Biochemist: The target is a carboxymuconolactone decarboxylase family protein from Bradyrhizobium.

Target sequence: MRLSVPRIPPLSDAELTADQAKALEPYFWGNPGNIVRTLAQKPEALSRLTPWVSYFLSRLIDLPPRAKEIVILRTGFLCKSGYEWAHHAIVAVRAGLSEDEIVRIKQGAGAGWSSAEAVLIQAVDELHRDYFISNVTWAELRGHYSEIQCMDVVYTAAFYAQLSMILNTFGVQLEEGLHLDPDLDGGERVSRWS

Starting minibinder: MTRRERARRALRKFRELMKGYPYPGPEPIELTPEQQAALAELDAIVAEYEANDGELDEEERAELAAAVIQVGMIMLYLR

A model of the two together, with the target as the first chain:
Amino acid sequence: MRLSVPRIPPLSDAELTADQAKALEPYFWGNPGNIVRTLAQKPEALSRLTPWVSYFLSRLIDLPPRAKEIVILRTGFLCKSGYEWAHHAIVAVRAGLSEDEIVRIKQGAGAGWSSAEAVLIQAVDELHRDYFISNVTWAELRGHYSEIQCMDVVYTAAFYAQLSMILNTFGVQLEEGLHLDPDLDGGERVSRWS
Amino acid sequence: MTRRERARRALRKFRELMKGYPYPGPEPIELTPEQQAALAELDAIVAEYEANDGELDEEERAELAAAVIQVGMIMLYLR
Repeated sequence: MRLSVPRIPPLSDAELTADQAKALEPYFWGNPGNIVRTLAQKPEALSRLTPWVSYFLSRLIDLPPRAKEIVILRTGFLCKSGYEWAHHAIVAVRAGLSEDEIVRIKQGAGAGWSSAEAVLIQAVDELHRDYFISNVTWAELRGHYSEIQCMDVVYTAAFYAQLSMILNTFGVQLEEGLHLDPDLDGGERVSRWS
Repeated sequence: MTRRERARRALRKFRELMKGYPYPGPEPIELTPEQQAALAELDAIVAEYEANDGELDEEERAELAAAVIQVGMIMLYLR
């Protein structure tokens, strides 16, 4: 975690106003996660985010689940989001990644990936570093993925970078029973300036 | 019953059956037969909405987003 406590706390059920409860309602599958309970502090923003969240969970996205999780995990790692990594390491196993492959995402594009998957990781690295995919990397992506799938690579990396900034900056804590990766437990402490 | 009414009913039923279910951990989710049936009904409605995405009004898109999130979250953790 980048912070050891929330800057913006997640709302409990007892704390919800009617508007907050309405904005949180799509995420009620039993017990909404801490990120959406945090974002419910500003229900107008959460309600406008929700359609975009749903796209990445839908069958409408053209990027296959395995490729999508590679993009998400590499983005979360580069953004140093322990919360995003912990959640998506679980999801990635369901999407067909082995535990060894998940570890190799931390090592980058040169860590024994197929050419198709190495270029996904390279594209994410370029987006993170430069906010742009170079002409060479774009041409290589297009050799493996359709134009629409390449759009989804950019959308996925950008959206999960947005979520990583939110998670890191607001100090969203892991839900009970989830484990923080040791490589992502290092960051700024609240007391740096206090 | 209209498509919208079916979607709202399916969402309510699913939420009631999943009430109190713990936040997913590393272990796969196990659903009762009734929970599985409710999920299948909700998933069928999601598929119907996705097939008609270009013809949805704003309120229907909001209902689709809610249903997609419910189904999508479970599919990520389903055994």

Structural biologist: The structures and effects we discuss are computed predictions, plausible but unverified by measurement.

Biochemist: I'm worried M18R/A66G/I74R might wreck binding. Should I be?

Structural biologist: Yes, binding is predicted to worsen sharply. Binder M18 and I74 rest against target W29, and A66 against target P26. The variant has no reliable bound structure, but two charges beside the tryptophan and a helix-loosening glycine could all contribute.

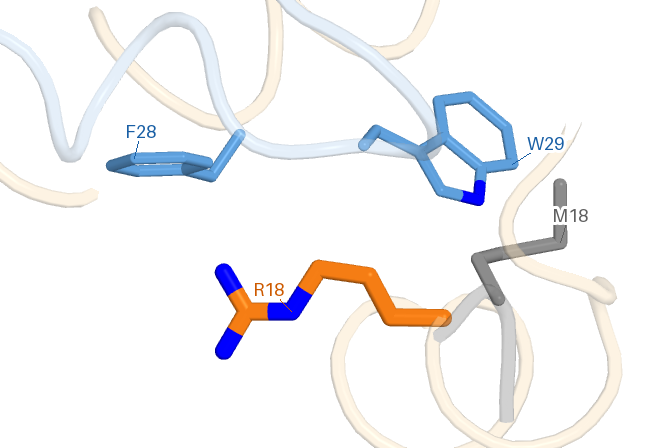
M18R near target F28 and W29, with the old side chain gray, the new one orange and target residues blue. These views use one predicted model apiece and draw its polar contacts as dashes; the text counts only contacts that most of the models share.

Biochemist: Would D43E/E50D/Q70F bind less well than our starting baseline?

Structural biologist: Yes, far less well in the prediction. Binder D43 pairs with target R59, E50 touches target L60, and Q70 meets target W29 while hydrogen-bonding to the target backbone at P26 and F28. The variant cannot be placed confidently, so the cause is unclear.

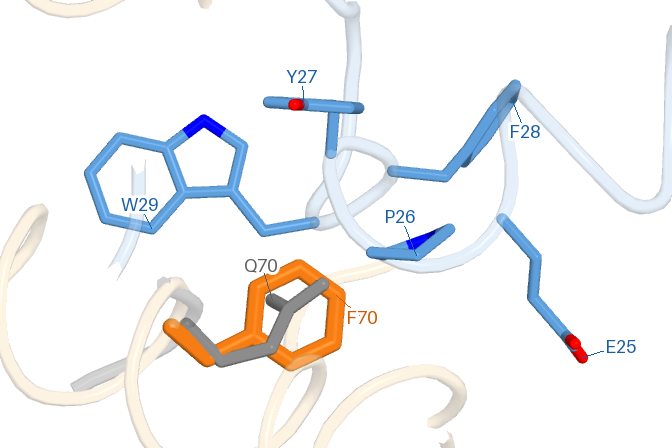
Q70F beside target P26, F28 and W29.

Biochemist: Does Q70L reduce affinity?

Structural biologist: No, predicted affinity seems steady. Leucine keeps the contact with target W29 but cannot make glutamine's side-chain hydrogen bonds, which suggests they are dispensable. The baseline stays.

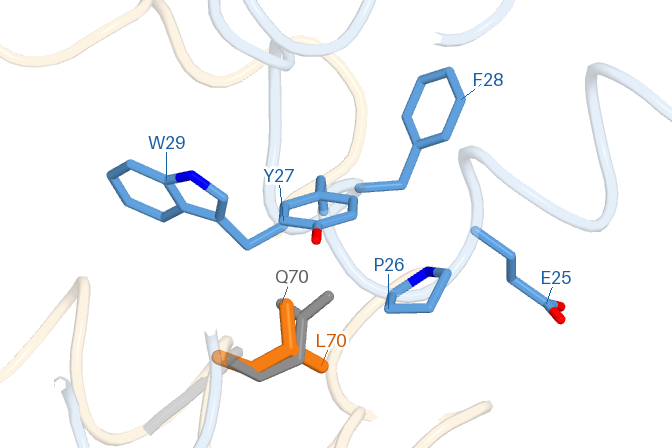
Q70L beside target P26, F28 and W29.

Biochemist: Should I worry about V68I/Q70S?

Structural biologist: No, it seems to leave modelled binding alone. Like valine, isoleucine lies against target S54, L57 and S58, while serine only grazes target P26 and W29. A small residue at binder position 70 appears tolerable, though neither substitution is kept.

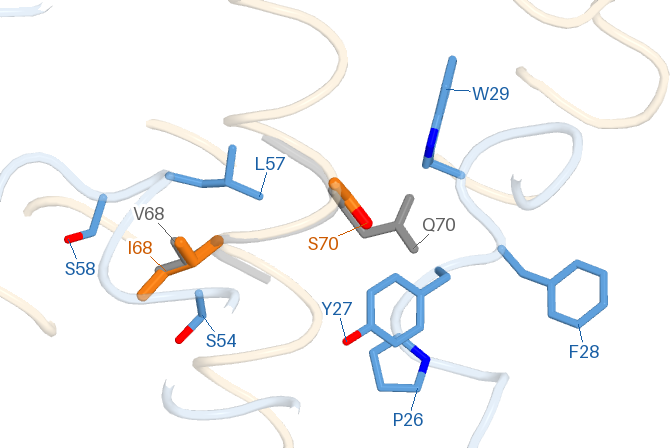
V68I/Q70S with target P26, W29, S54, L57 and S58.

Biochemist: Would R15N/I69V/Y77K bind less well than the baseline?

Structural biologist: Yes, it is expected to. Asparagine gives up the salt bridge to target E25, valine no longer reaches target V53, and lysine loses tyrosine's contact with target I90. Binder M73 also leaves target L57. Any of these losses could matter.

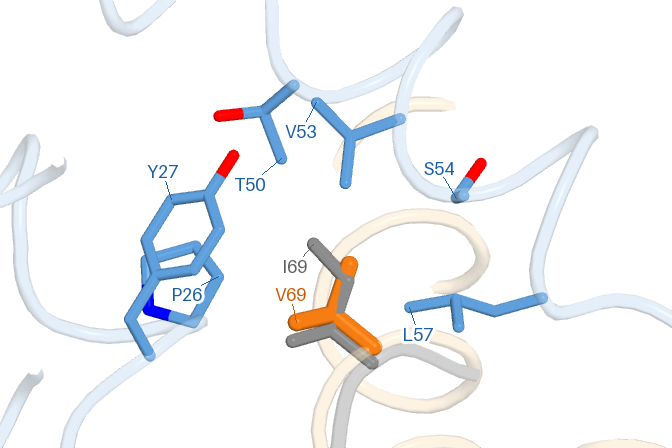
I69V among target P26, Y27, V53 and L57.

Biochemist: Does Y23S/I69L reduce affinity?

Structural biologist: Yes, computed affinity decreases. Binder Y23 lies against target P32, G33, H87 and E175, hydrogen-bonding to the histidine; serine bonds to target N31 instead. Leucine, branched differently from isoleucine, misses target V53, and binder F14 and Q70 lose target W29. The two substitutions' effects cannot be separated.

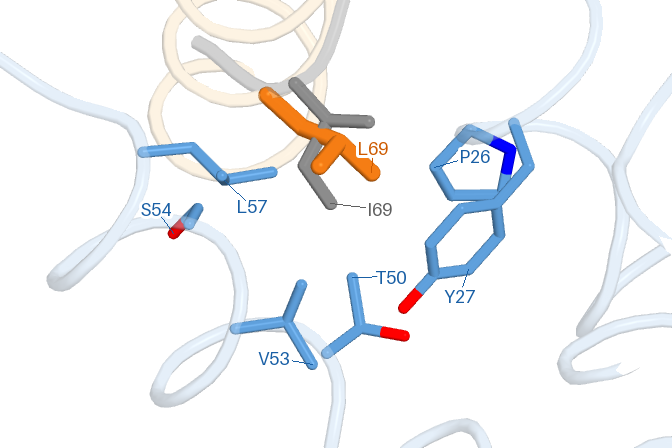
I69L among target P26, Y27, V53 and L57.

Biochemist: I'm worried A66W/V68Q/I69D might wreck binding. Should I be?

Structural biologist: Yes, predicted binding is far worse, with no dependable bound arrangement. Binder A66 and V68 meet target P26 and S54 respectively, and I69 nestles among target P26, Y27, V53, S54 and L57. Burying aspartate in that largely nonpolar patch is probably costly, though the bulky tryptophan and polar glutamine may share the blame.

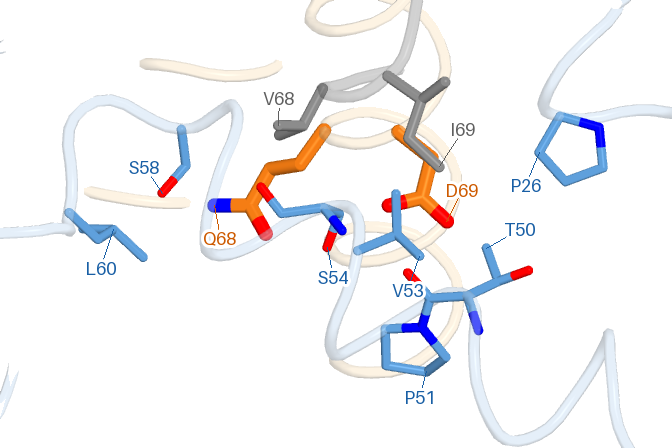
V68Q/I69D laid onto the baseline's pose, near target P26, V53, S54 and S58.

Biochemist: Would D53L/I74V bind less well than the baseline?

Structural biologist: No, it is predicted to bind better, and becomes the baseline. In the binder's second helix, D53 has no lasting contact, whereas leucine reaches target L60. Valine still meets target W29, and binder L76 gains a backbone hydrogen bond to target R94. Added hydrophobic contact is a plausible reason, but neither substitution is tested alone.

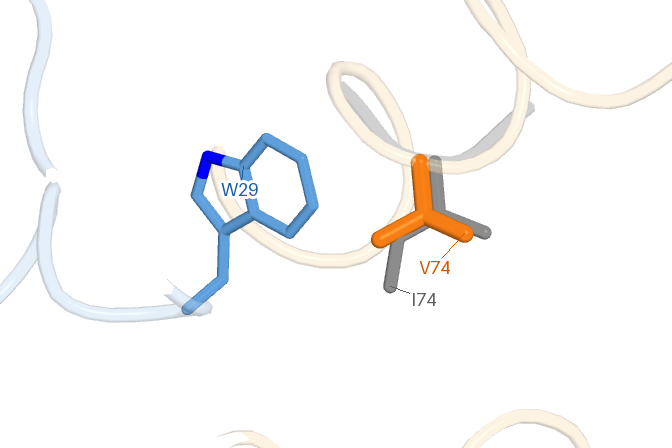
I74V beside target W29.

Biochemist: Does E27D/I69N reduce affinity?

Structural biologist: Yes, modelled affinity falls. Asparagine keeps target S54 and L57 but loses P26, Y27 and V53, again suggesting that this patch prefers isoleucine. Aspartate drops a glancing contact with target R94, and binder L76 loses its bond to that arginine.

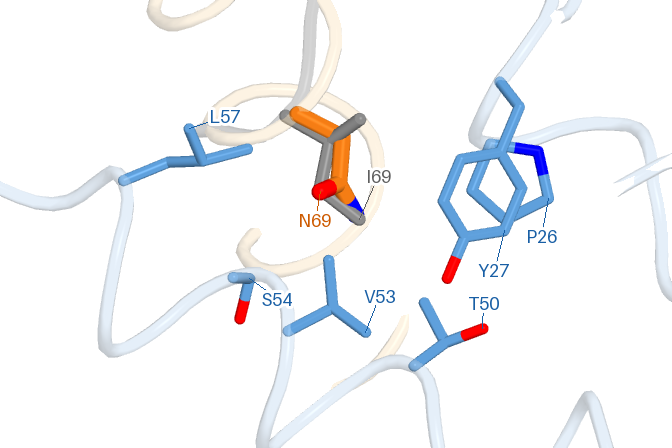
I69N among target P26, Y27, V53, S54 and L57.

Biochemist: Should I be concerned that L11R might spoil binding?

Structural biologist: No, it is expected to enhance it. In the binder's first helix, leucine makes no consistent target contact, while the longer, positive arginine forms a salt bridge with target E25. That apparently outweighs losing the bond from binder L76 to target R94. L11R joins the baseline.

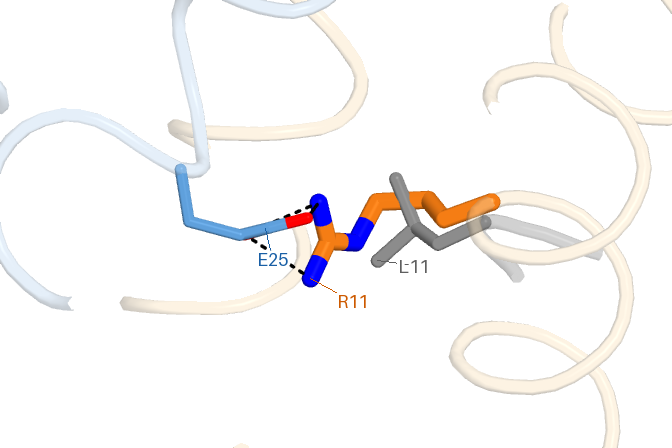
L11R beside target E25.

Biochemist: Would Q70W bind less well than that baseline?

Structural biologist: Yes, much less well by prediction. Glutamine here touches only target W29; tryptophan adds target P26 and F28, with a hydrogen bond to the proline's backbone. However, binder F14 and Y23 lose target W29, and binder L76 loses target L57. The large ring may crowd the surrounding interface.

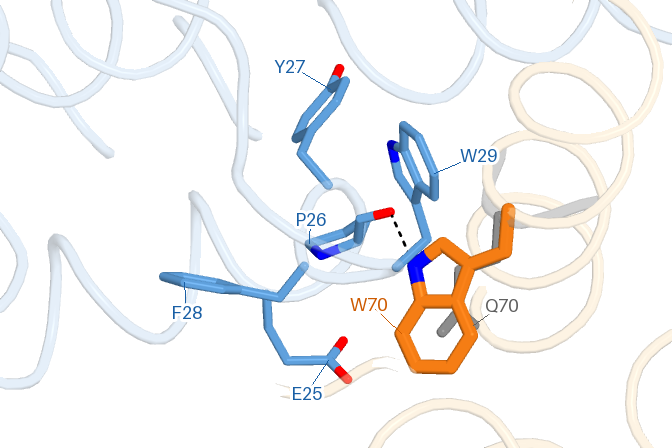
Q70W beside target P26, F28 and W29.

Biochemist: Does M18F reduce affinity?

Structural biologist: No, computed affinity seems steady. Phenylalanine only brushes target W29 and G30, where methionine sits against the tryptophan. Other contacts shuffle: binder L78 replaces P24 on target W29, binder Y77 takes over L78's backbone bond to target R94, and binder L76 leaves target L57. These may roughly cancel, and M18 stays.

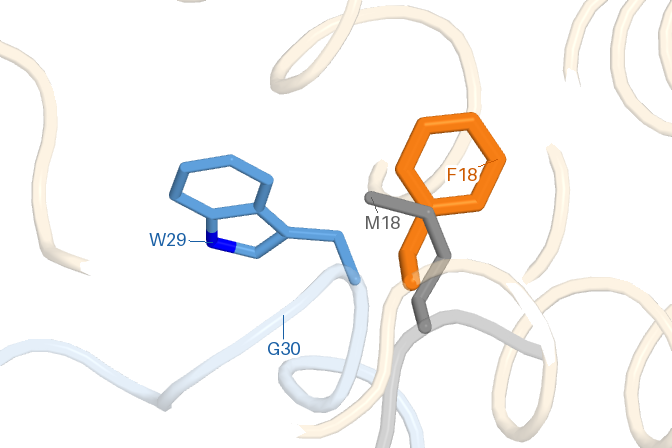
M18F near target W29 and G30.

Biochemist: I'm worried E60D/V68T/L76N might wreck binding. Should I be?

Structural biologist: No, predicted binding improves, and all three substitutions in the binder's third helix are carried forward. Position 60 has no stable target contact either way. Threonine keeps target S54 and S58, asparagine keeps target V91, and both lose target L57. Binder P28 gains target R94, while binder M18 leaves target W29. These contacts don't readily explain the improvement.

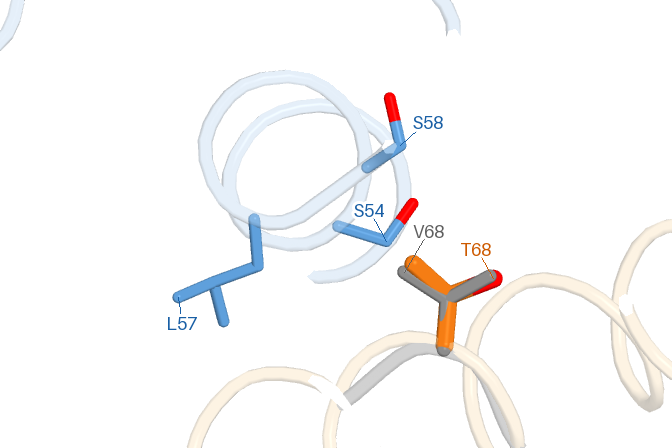
V68T beside target S54, L57 and S58.

Biochemist: Would Y23K/A65D/L78A bind less well than the baseline?

Structural biologist: No, about as well in the model, so the baseline stands. Lysine trades tyrosine's broad contacts, including target W29 and H87, for target E176, and alanine loses a backbone bond to target R94. Aspartate may compensate, turning faint contact with target P51 and S54 into closer packing and a hydrogen bond to the serine.

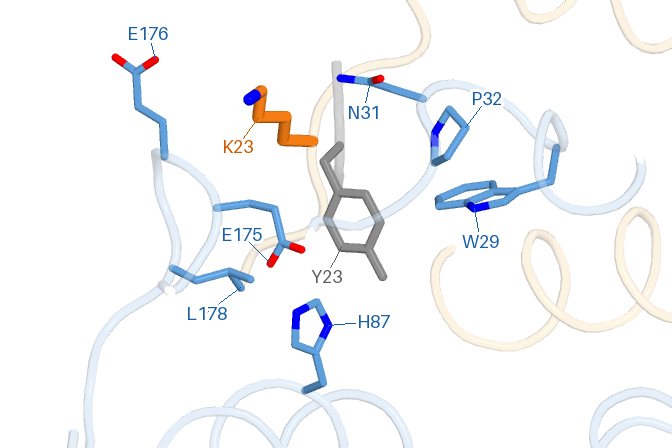
Y23K near target W29, H87, E175 and E176.

Biochemist: Does V46Y reduce affinity?

Structural biologist: Yes, affinity is predicted to decrease. Valine, in the binder's second helix, scarcely reaches target R59; tyrosine lies against it and hydrogen-bonds to its backbone. Binder Q70 also gains a bond to the backbone of target F28. Those gains leave the decline unexplained.

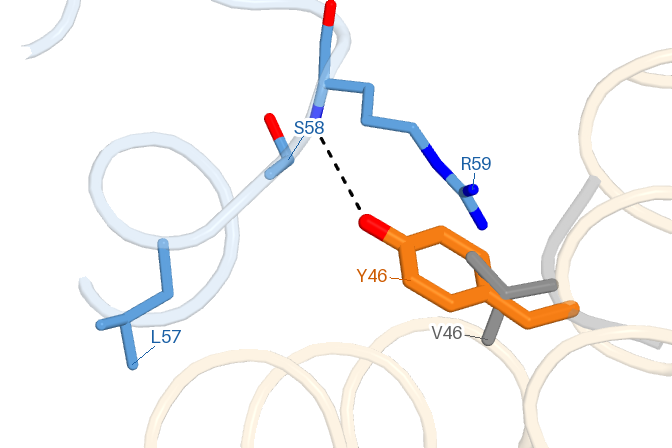
V46Y near target L57, S58 and R59.

Biochemist: Should I worry about Y23P/P26I?

Structural biologist: No, computed binding is about the same. In the binder's loop, proline exchanges tyrosine's wide footprint for target N31 and E175, while isoleucine replaces light contacts with packing on target E176 and L178. Binder M18, Y21 and I29 gain target W29, perhaps offsetting binder F14 leaving it and binder P28 leaving target R94. Neither substitution is kept.

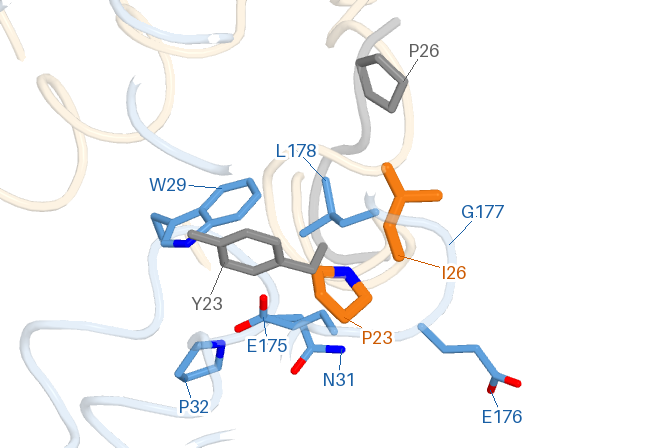
Y23P/P26I near target N31, E175, E176 and L178.

Biochemist: Would T68I/Q70E bind less well than the baseline?

Structural biologist: Yes, the prediction is weaker binding. Isoleucine adds target L57 to threonine's contacts. Glutamate still meets target W29 but puts a negative charge near target E25, so repulsion is plausible, though not isolated. Among other shifts, binder Y23 loses target W29 and binder M73 loses target L57.

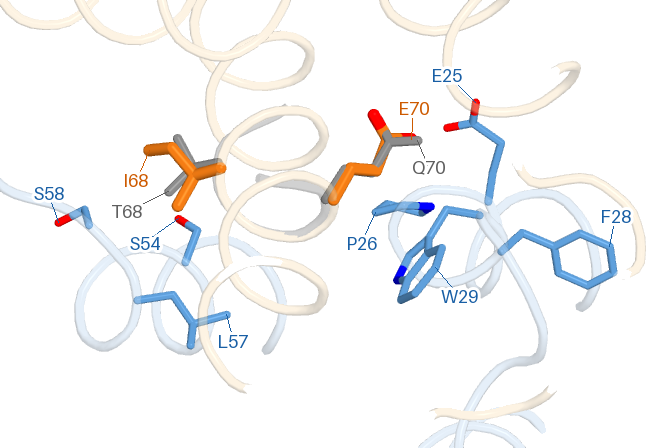
T68I/Q70E with target E25, W29, S54 and L57.

Biochemist: Which variant ranks best overall?

Structural biologist: The one carrying L11R/D53L/E60D/V68T/I74V/L76N. It is predicted to bind far better than the start, with a confidently modelled interface.

Final sequence: MTRRERARRARRKFRELMKGYPYPGPEPIELTPEQQAALAELDAIVAEYEANLGELDEEDRAELAAATIQVGMVMNYLR

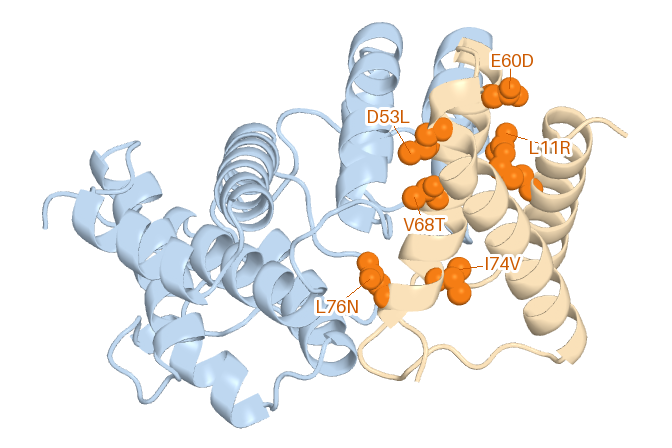
The final complex, with the target pale blue, the binder pale orange and side chains that differ from the start as orange spheres.

Biochemist: So what does this target want from a binder?

Structural biologist: The predictions favor a nonpolar center with complementary charges around it. Binder I69 fills the patch formed by target P26, Y27, V53, S54 and L57; every variant replacing it fares worse, though always alongside other substitutions. Target W29 is surrounded by binder F14, Y23, P24, Q70, M73, V74 and Y77, mostly aromatic or aliphatic side chains. Binder R11 and R15 supply positive charge for target E25, binder D43 and E50 supply negative charge for target R59, and binder L53 offers a hydrophobic partner to target L60.

Binder position 70 appears to suit uncharged side chains of modest size, such as glutamine, leucine or serine. Positions 68 and 76 accept polar threonine and asparagine, and Y23 seems replaceable when other contacts form. The predictions argue against large aromatic rings at binder position 70 and, less certainly, against an acid there, polar residues at 69, or arginines beside target W29. They favor preserving the packing around that tryptophan and binder I69 over simply adding contacts.